The target is a site-specific integrase from an unclassified Streptomyces, possibly just one domain of it.

Target sequence: MPYFFTSSSHLVRNQRALGKLGFDVSQLLSGPAILPEGTPFFVDEDMRPVEPMCSYFFDLARHVGSESLRDYAYDLMGLEDFLAQVLDPPTDLLSATEADLVAFRRWRTQLAPVPVGPATWRRNRTAINGFYDWAVGAGLLGPV

Starting minibinder sequence: EEEEEEDDDDDDDDDDDDDDADNENERMFKKAKKRLRKLKRSAKGNKKKQKRARRLAIMFLYMDGGQ

The two are predicted to dock like this:
């Protein structure tokens, strides 16, 4: 899954390019659209924003420094790749069941080509729990 | 030839051998611009596509590899 981290270094040039495409840049820069540097963006192969990841990191970036954002991004990408490419039948972040997450732990700590140790798994679990707590609070997942 | 509007940005032939790390941002920037152009056109009168276009435009503003 393609991704990048936000940078303000090219903001003026990028604004100009958007203006040439017909976008109202002043509206885009107002209010909640301002993002800190180092915010992860996730896109598919057609450069379409991938939800829920984009929304999660837009919200998370307001509370977490860029080093932690990078780590969380990598941890969640690892889960998403497992759900999409290893798990059978495949699923996604919002459809994953508790059993699917247990399968990820087993895969990540035991069955993967390079298994991780307990400390690394604990960091993975923290990132995963943070995402699912957010998703419930954002109304993307019910208690059901 | 190299240029015929209507999504004829066949500059996609710019798939030269970019170094993976050094030029990946430029590849993403070019793809994002191409996608934005398509999405802007298709989003007329469609609120869902307008929301997608806005999200991608925000991403584009903050891309690092823009030339």

Every structure and every effect on binding described here is a computed estimate, and none has been measured.

Flag on p.Leu36Phe: a predicted loss of affinity relative to the starting design, which is the first reference. Leu36 sits in the binder's first helix and rests against Leu21 and Phe23 of the target. With phenylalanine there, the model cannot place the binder reliably, so there are no new contacts to compare. Both residues are hydrophobic, which suggests that the larger, more rigid ring is a poor fit for the space. Leu36 stays.

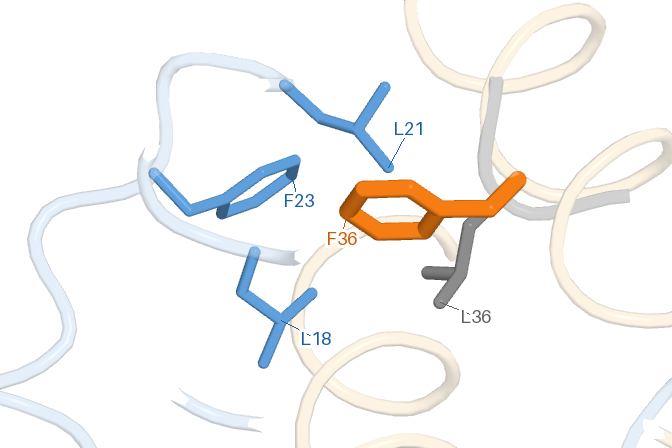
Close-up of p.Leu36Phe, with the old side chain in gray, the new one in orange and target residues Leu18, Leu21 and Phe23 in blue. These views use one predicted model apiece and draw its polar contacts as dashes; some don't hold up in repeat predictions, and the text doesn't count them.

The short version for p.Gly65Pro: better predicted binding. Gly65, in the loop after the binder's second helix, only grazes target Arg13, whereas proline lies against both His10 and Arg13. Its ring adds nonpolar surface and restricts the backbone, which may outweigh the loss of binder Gly66's backbone hydrogen bond to Arg13 and of binder Leu61's contact with target Leu11. This variant becomes the reference.

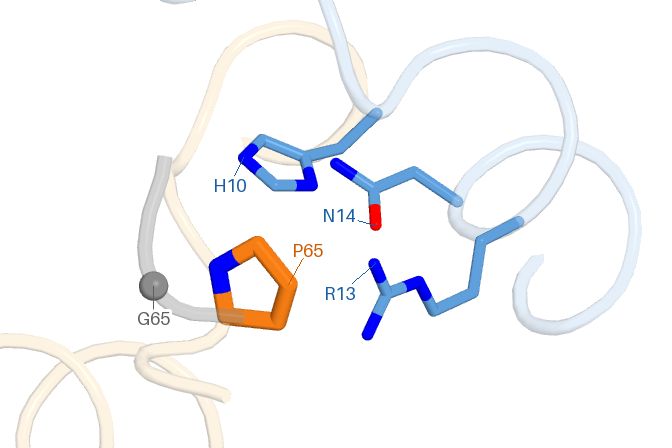
Close-up of p.Gly65Pro with target His10, Arg13 and Asn14.

Against the reference, the variant combining p.Leu36Phe and p.Leu61Ile loses heavily on predicted affinity. Leu61, in the binder's second helix, contacts target Asn14, Gln15, Leu18 and Leu29, and its backbone hydrogen-bonds to Asn14. The variant has no dependable modelled placement. Isoleucine branches close to the backbone and may suit this helical site less well, but p.Leu36Phe is already unfavorable alone, so the isoleucine's share is uncertain. Neither mutation is kept.

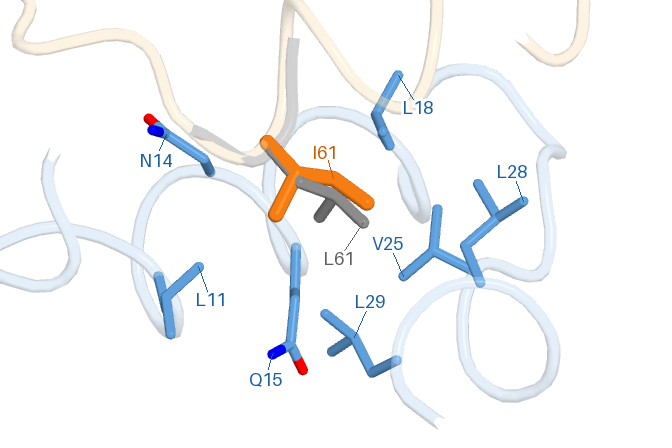
Close-up of p.Leu61Ile with target residues including Asn14, Gln15, Leu18 and Leu29.

Flag on p.Arg54Met with p.Pro65Leu: affinity is expected to fall. Methionine in the second helix touches target Leu28 as arginine does, and leucine in the loop keeps proline's contacts with His10 and Arg13. Nearby, binder Tyr62 loses its hydrogen bond to the backbone of target Leu35, binder Asp64 shifts from His10 to Ser7, and binder Leu61 regains Leu11. A loop loosened by the removal of proline is a plausible cause, though the two mutations cannot be separated. The reference is unchanged.

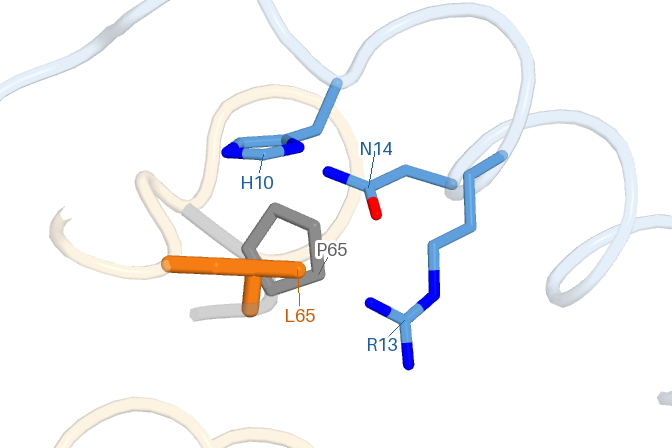
Close-up of p.Pro65Leu with target His10, Arg13 and Asn14.

The short version for p.Tyr62Gly: little or no change in predicted binding. At the end of the second helix, Tyr62 contacts target Thr6, Leu11 and Leu35 and hydrogen-bonds to the backbone of Leu35. Glycine retains only the backbone-to-backbone hydrogen bond with target Ser7. Binder Ile58 picks up target Phe58, and binder Leu61 trades Leu29 for Leu11. These shifts may compensate, or the ring may matter less than its contacts imply. The reference keeps Tyr62.

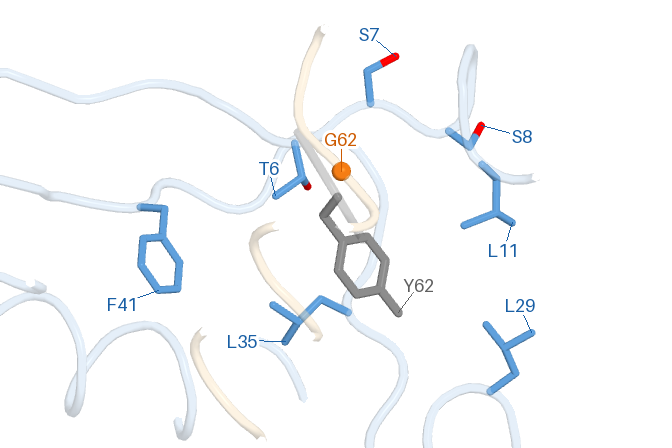
Close-up of p.Tyr62Gly with target residues including Thr6, Ser7, Leu11 and Leu35.

Compared with the reference, the p.Phe29Leu variant loses on modelled affinity. Phe29 reaches from the first helix to target Asn14, while the shorter leucine has no lasting contact with the target. Binder Tyr62 also loses Leu11 and binder Pro65 loses Arg13. New interactions, including a salt bridge from binder Glu26 to target Arg13, apparently do not make up the difference. The position seems to need the reach and flat face of an aromatic ring, and the mutation is dropped.

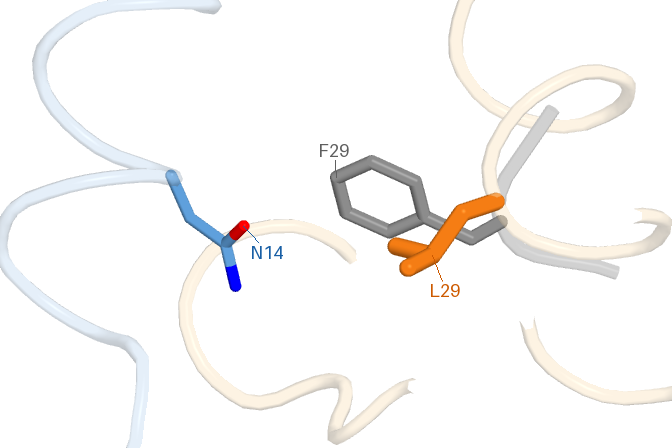
Close-up of p.Phe29Leu with target Asn14.

Flag on p.Lys33Arg: essentially a no-op for predicted affinity. Lys33, in the first helix, leans on target Leu21, and arginine just brushes it. Both side chains are long and positive, and leucine offers no partner for either charge, so the swap presumably changes little that matters. Lys33 stays.

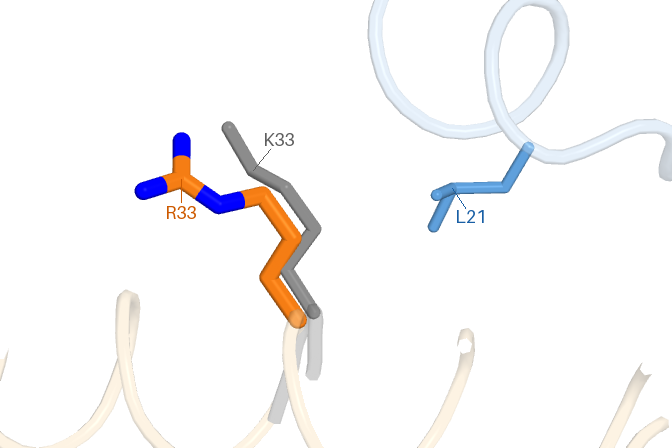
Close-up of p.Lys33Arg with target Leu21.

The short version for p.Leu61Met: binding is expected to stay about the same. Methionine keeps the contacts with target Gln15, Leu18 and Leu29 and the backbone hydrogen bond to Asn14, although it no longer rests against that asparagine. This largely hydrophobic site appears to accept a flexible side chain of about leucine's size. With nothing gained, the reference retains Leu61.

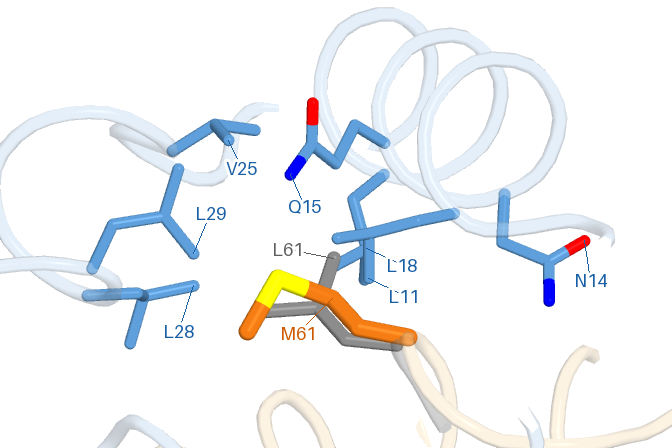
Close-up of p.Leu61Met with target residues including Asn14, Gln15, Leu18 and Leu29.

Against the reference, the p.Arg35Lys variant wins on predicted affinity. Arg35, in the first helix, holds its positive charge close to target Arg48. Lysine is clear of that residue in this model and lightly touches Asp46 and Met47. Reduced repulsion may help, but it is an incomplete explanation, because binder Arg52 now approaches Arg48 as it forms a hydrogen bond to the backbone of Asp46. Elsewhere, binder Met28 trades target Met47 for Tyr3, binder Leu36 loses Leu21, and binder Tyr62 loses its hydrogen bond to Leu35. Lys35 enters the reference.

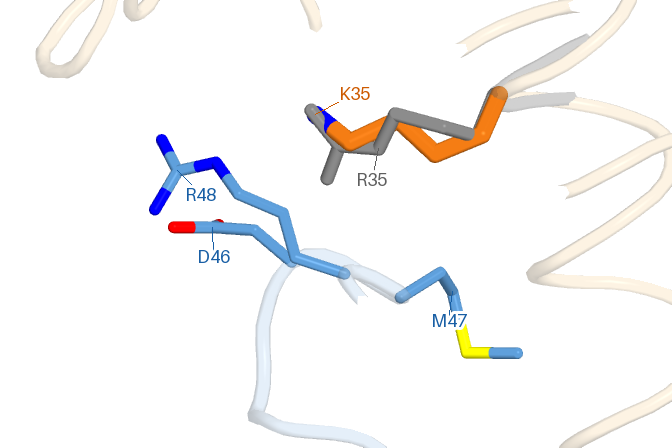
Close-up of p.Arg35Lys with target Asp46, Met47 and Arg48.

Flag on p.Lys35Trp with p.Asp64Tyr: a large predicted loss of affinity. In the reference, Lys35 skims the target loop at Asp46 and Met47, and Asp64, in the binder's final loop, lies against target His10. With bulky aromatics replacing both charged residues, the model finds no convincing arrangement of the complex. Crowding at either site could be responsible, and neither mutation is carried forward.

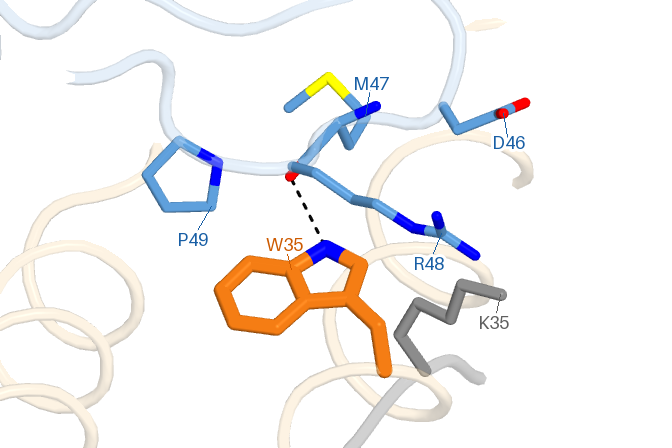
Close-up of p.Lys35Trp with target Asp46, Met47, Arg48 and Pro49.

The short version for p.Arg55Thr with p.Ala57Leu: no real change in predicted binding. Both positions are in the second helix. Threonine keeps arginine's contact with target Pro49, and leucine adds Val25 to the Leu18, Phe23 and Leu28 that alanine already touches. Binder Lys33 and Lys40 engage target Leu21, while binder Ala53 loses Phe23 and binder Leu61 exchanges its packing against Asn14 for Val25. The gains and losses may cancel, and the reference stays as it is.

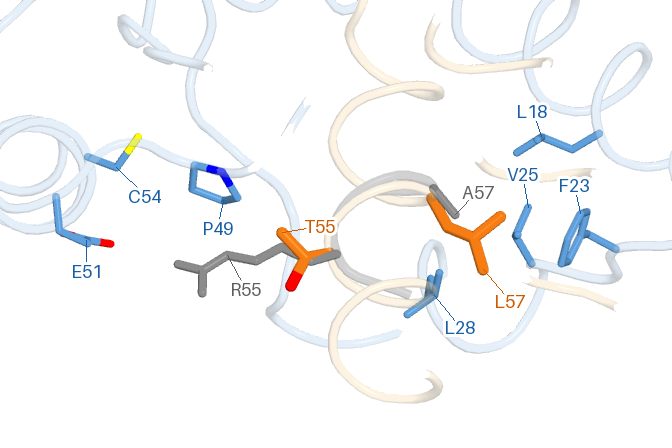
Close-up of p.Ala57Leu and p.Arg55Thr with target residues including Leu18, Phe23, Val25, Leu28 and Pro49.

Set against the reference, the variant with p.Glu1Asp and p.Met59Gly wins on computed affinity. The binder's first residue makes no persistent contact in either form. Met59, in the second helix, touches target Phe4, Phe41, Val43 and Met47, whereas glycine only grazes the two phenylalanines. Binder Arg55 gains Phe41 and binder Leu56 gains Pro49, so removing the methionine may let the helix settle differently. However, binder Met28 loses Tyr3 and Phe4, and binder Lys35 moves near the like charge of Arg48. The contacts do not clearly explain the gain, and neither mutation is isolated. Both enter the reference.

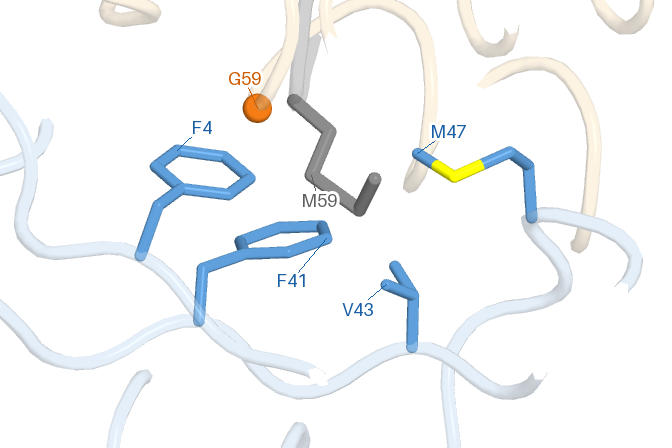
Close-up of p.Met59Gly with target Phe4, Phe41, Val43 and Met47.

Flag on p.Phe29Tyr, p.Ala53Leu, p.Arg55Thr and p.Ala57Leu together: a predicted gain in affinity. Tyr29 preserves the aromatic contact with target Asn14 and adds a hydrogen bond to it. In the second helix, Leu53 meets target Phe23, as alanine does, but with a larger nonpolar side chain. Leu57 extends from Leu18 and Phe23 to Val25. Thr55 gives up arginine's salt bridge to target Glu51 and its hydrogen bond to target Ser55, while keeping Phe41 and Pro49 and adding Phe58. Binder Lys33 and Lys40 again engage Leu21.

The mutations at 55 and 57 are neutral as a pair on the earlier reference, so the benefit may come from the other two, or from the combination in this new background. All four are carried forward.

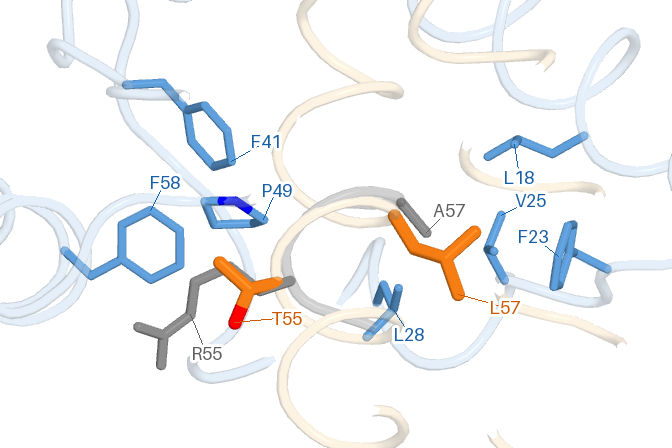
Close-up of p.Arg55Thr and p.Ala57Leu with target residues including Leu18, Phe23, Val25, Phe41, Pro49 and Phe58.

The short version for p.Asp7Ala with p.Lys49Leu: predicted binding is much the same. Asp7, in the binder's acidic N-terminal stretch, has only a marginal contact with target Arg48, which alanine lacks. Position 49, in the second helix, stays off the target as either lysine or leucine. Binder Arg54 regains target Leu28, but both mutated sites seem too peripheral to matter much. The reference is unchanged.

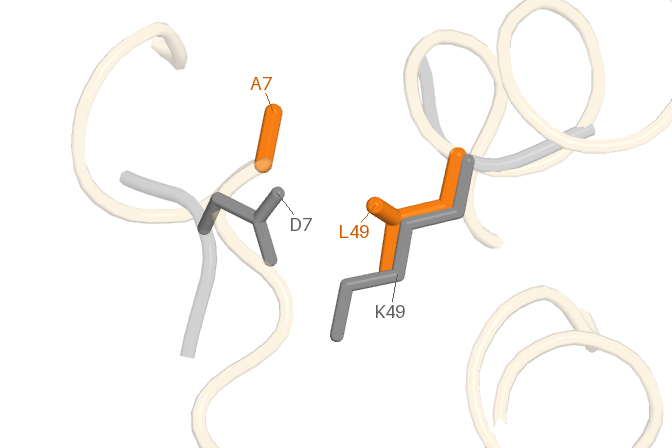
Close-up of p.Asp7Ala and p.Lys49Leu, with the old binder laid onto the new pose and no target residue near enough to draw.

Against the reference, the variant with p.Asp1Glu and p.Leu57Ala loses on predicted affinity. Position 1 again has no lasting contact. Alanine at 57 still touches target Leu18 and Phe23 but has Leu28 in place of Val25. Binder Lys33 and Lys40 lose their interactions with Leu21, and binder Ile58 loses Leu28. Poorer filling of this hydrophobic patch is the likelier cause in this background, although the two reversions are not tested separately. Asp1 and Leu57 stay.

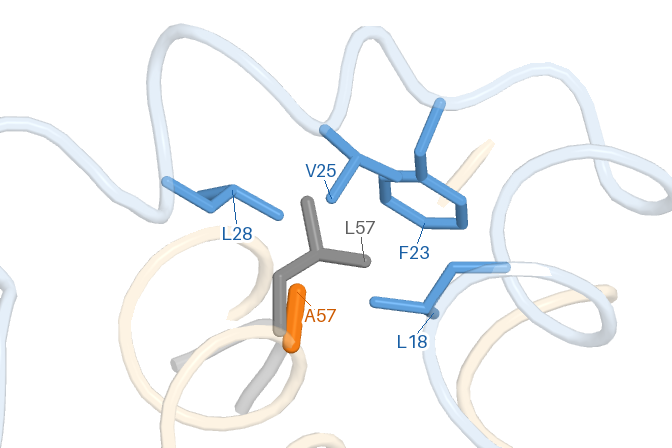
Close-up of p.Leu57Ala with target Leu18, Phe23, Val25 and Leu28.

Flag on p.Leu36Asp: a steep drop in predicted affinity. Leu36 rests on target Phe23 in the reference, and with aspartate the model gives no trustworthy complex. A carboxylate would be costly to bury against that nonpolar ring. Together with the phenylalanine result, this suggests that the position needs both leucine's hydrophobicity and roughly its shape. The mutation is not kept.

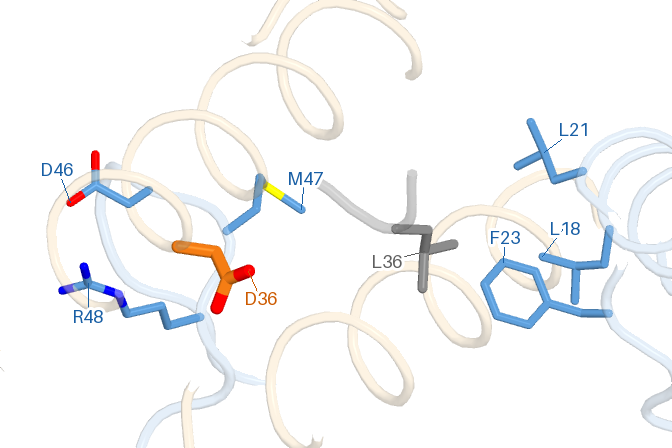
Close-up of p.Leu36Asp, with the variant laid onto the earlier design's pose, showing target residues including Leu18, Leu21 and Phe23.

The best design overall carries p.Glu1Asp, p.Phe29Tyr, p.Arg35Lys, p.Ala53Leu, p.Arg55Thr, p.Ala57Leu, p.Met59Gly and p.Gly65Pro. It is predicted to bind far better than the starting design, and its interface is modelled with confidence.

Final sequence: DEEEEEDDDDDDDDDDDDDDADNENERMYKKAKKKLRKLKRSAKGNKKKQKRLRTLLIGFLYMDPGQ

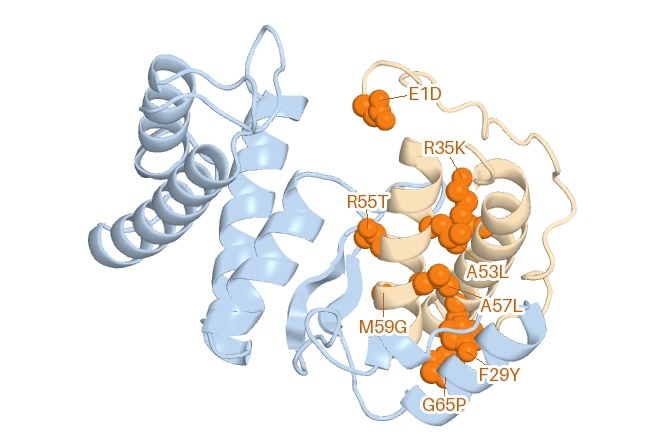
The whole final complex, with the target in pale blue, the binder in pale orange and the side chains that differ from the start as orange spheres.

The predictions favor a binder that covers the target's hydrophobic patch at Leu18, Phe23, Val25 and Leu28 with medium-sized nonpolar side chains. Leucines at binder positions 36, 53, 57 and 61 do this, with methionine an acceptable substitute at 61. Around target Asn14, they favor an aromatic ring at binder position 29, alongside backbone hydrogen bonds from residues 60, 61 and 63. Proline suits position 65, against target His10 and Arg13. Lysine is preferred to arginine at 35, near target Arg48. The small Thr55 and Gly59 are accommodated on the side facing target Phe41, although each is supported only in combination with other mutations.

The predictions are largely indifferent to the swaps at binder positions 7, 33 and 49, and even to removing the ring at 62. They argue against phenylalanine or aspartate at 36, leucine at 29, and bulky aromatics at 35 and 64 together, and more tentatively against giving up Pro65 or shrinking Leu57 in the final background.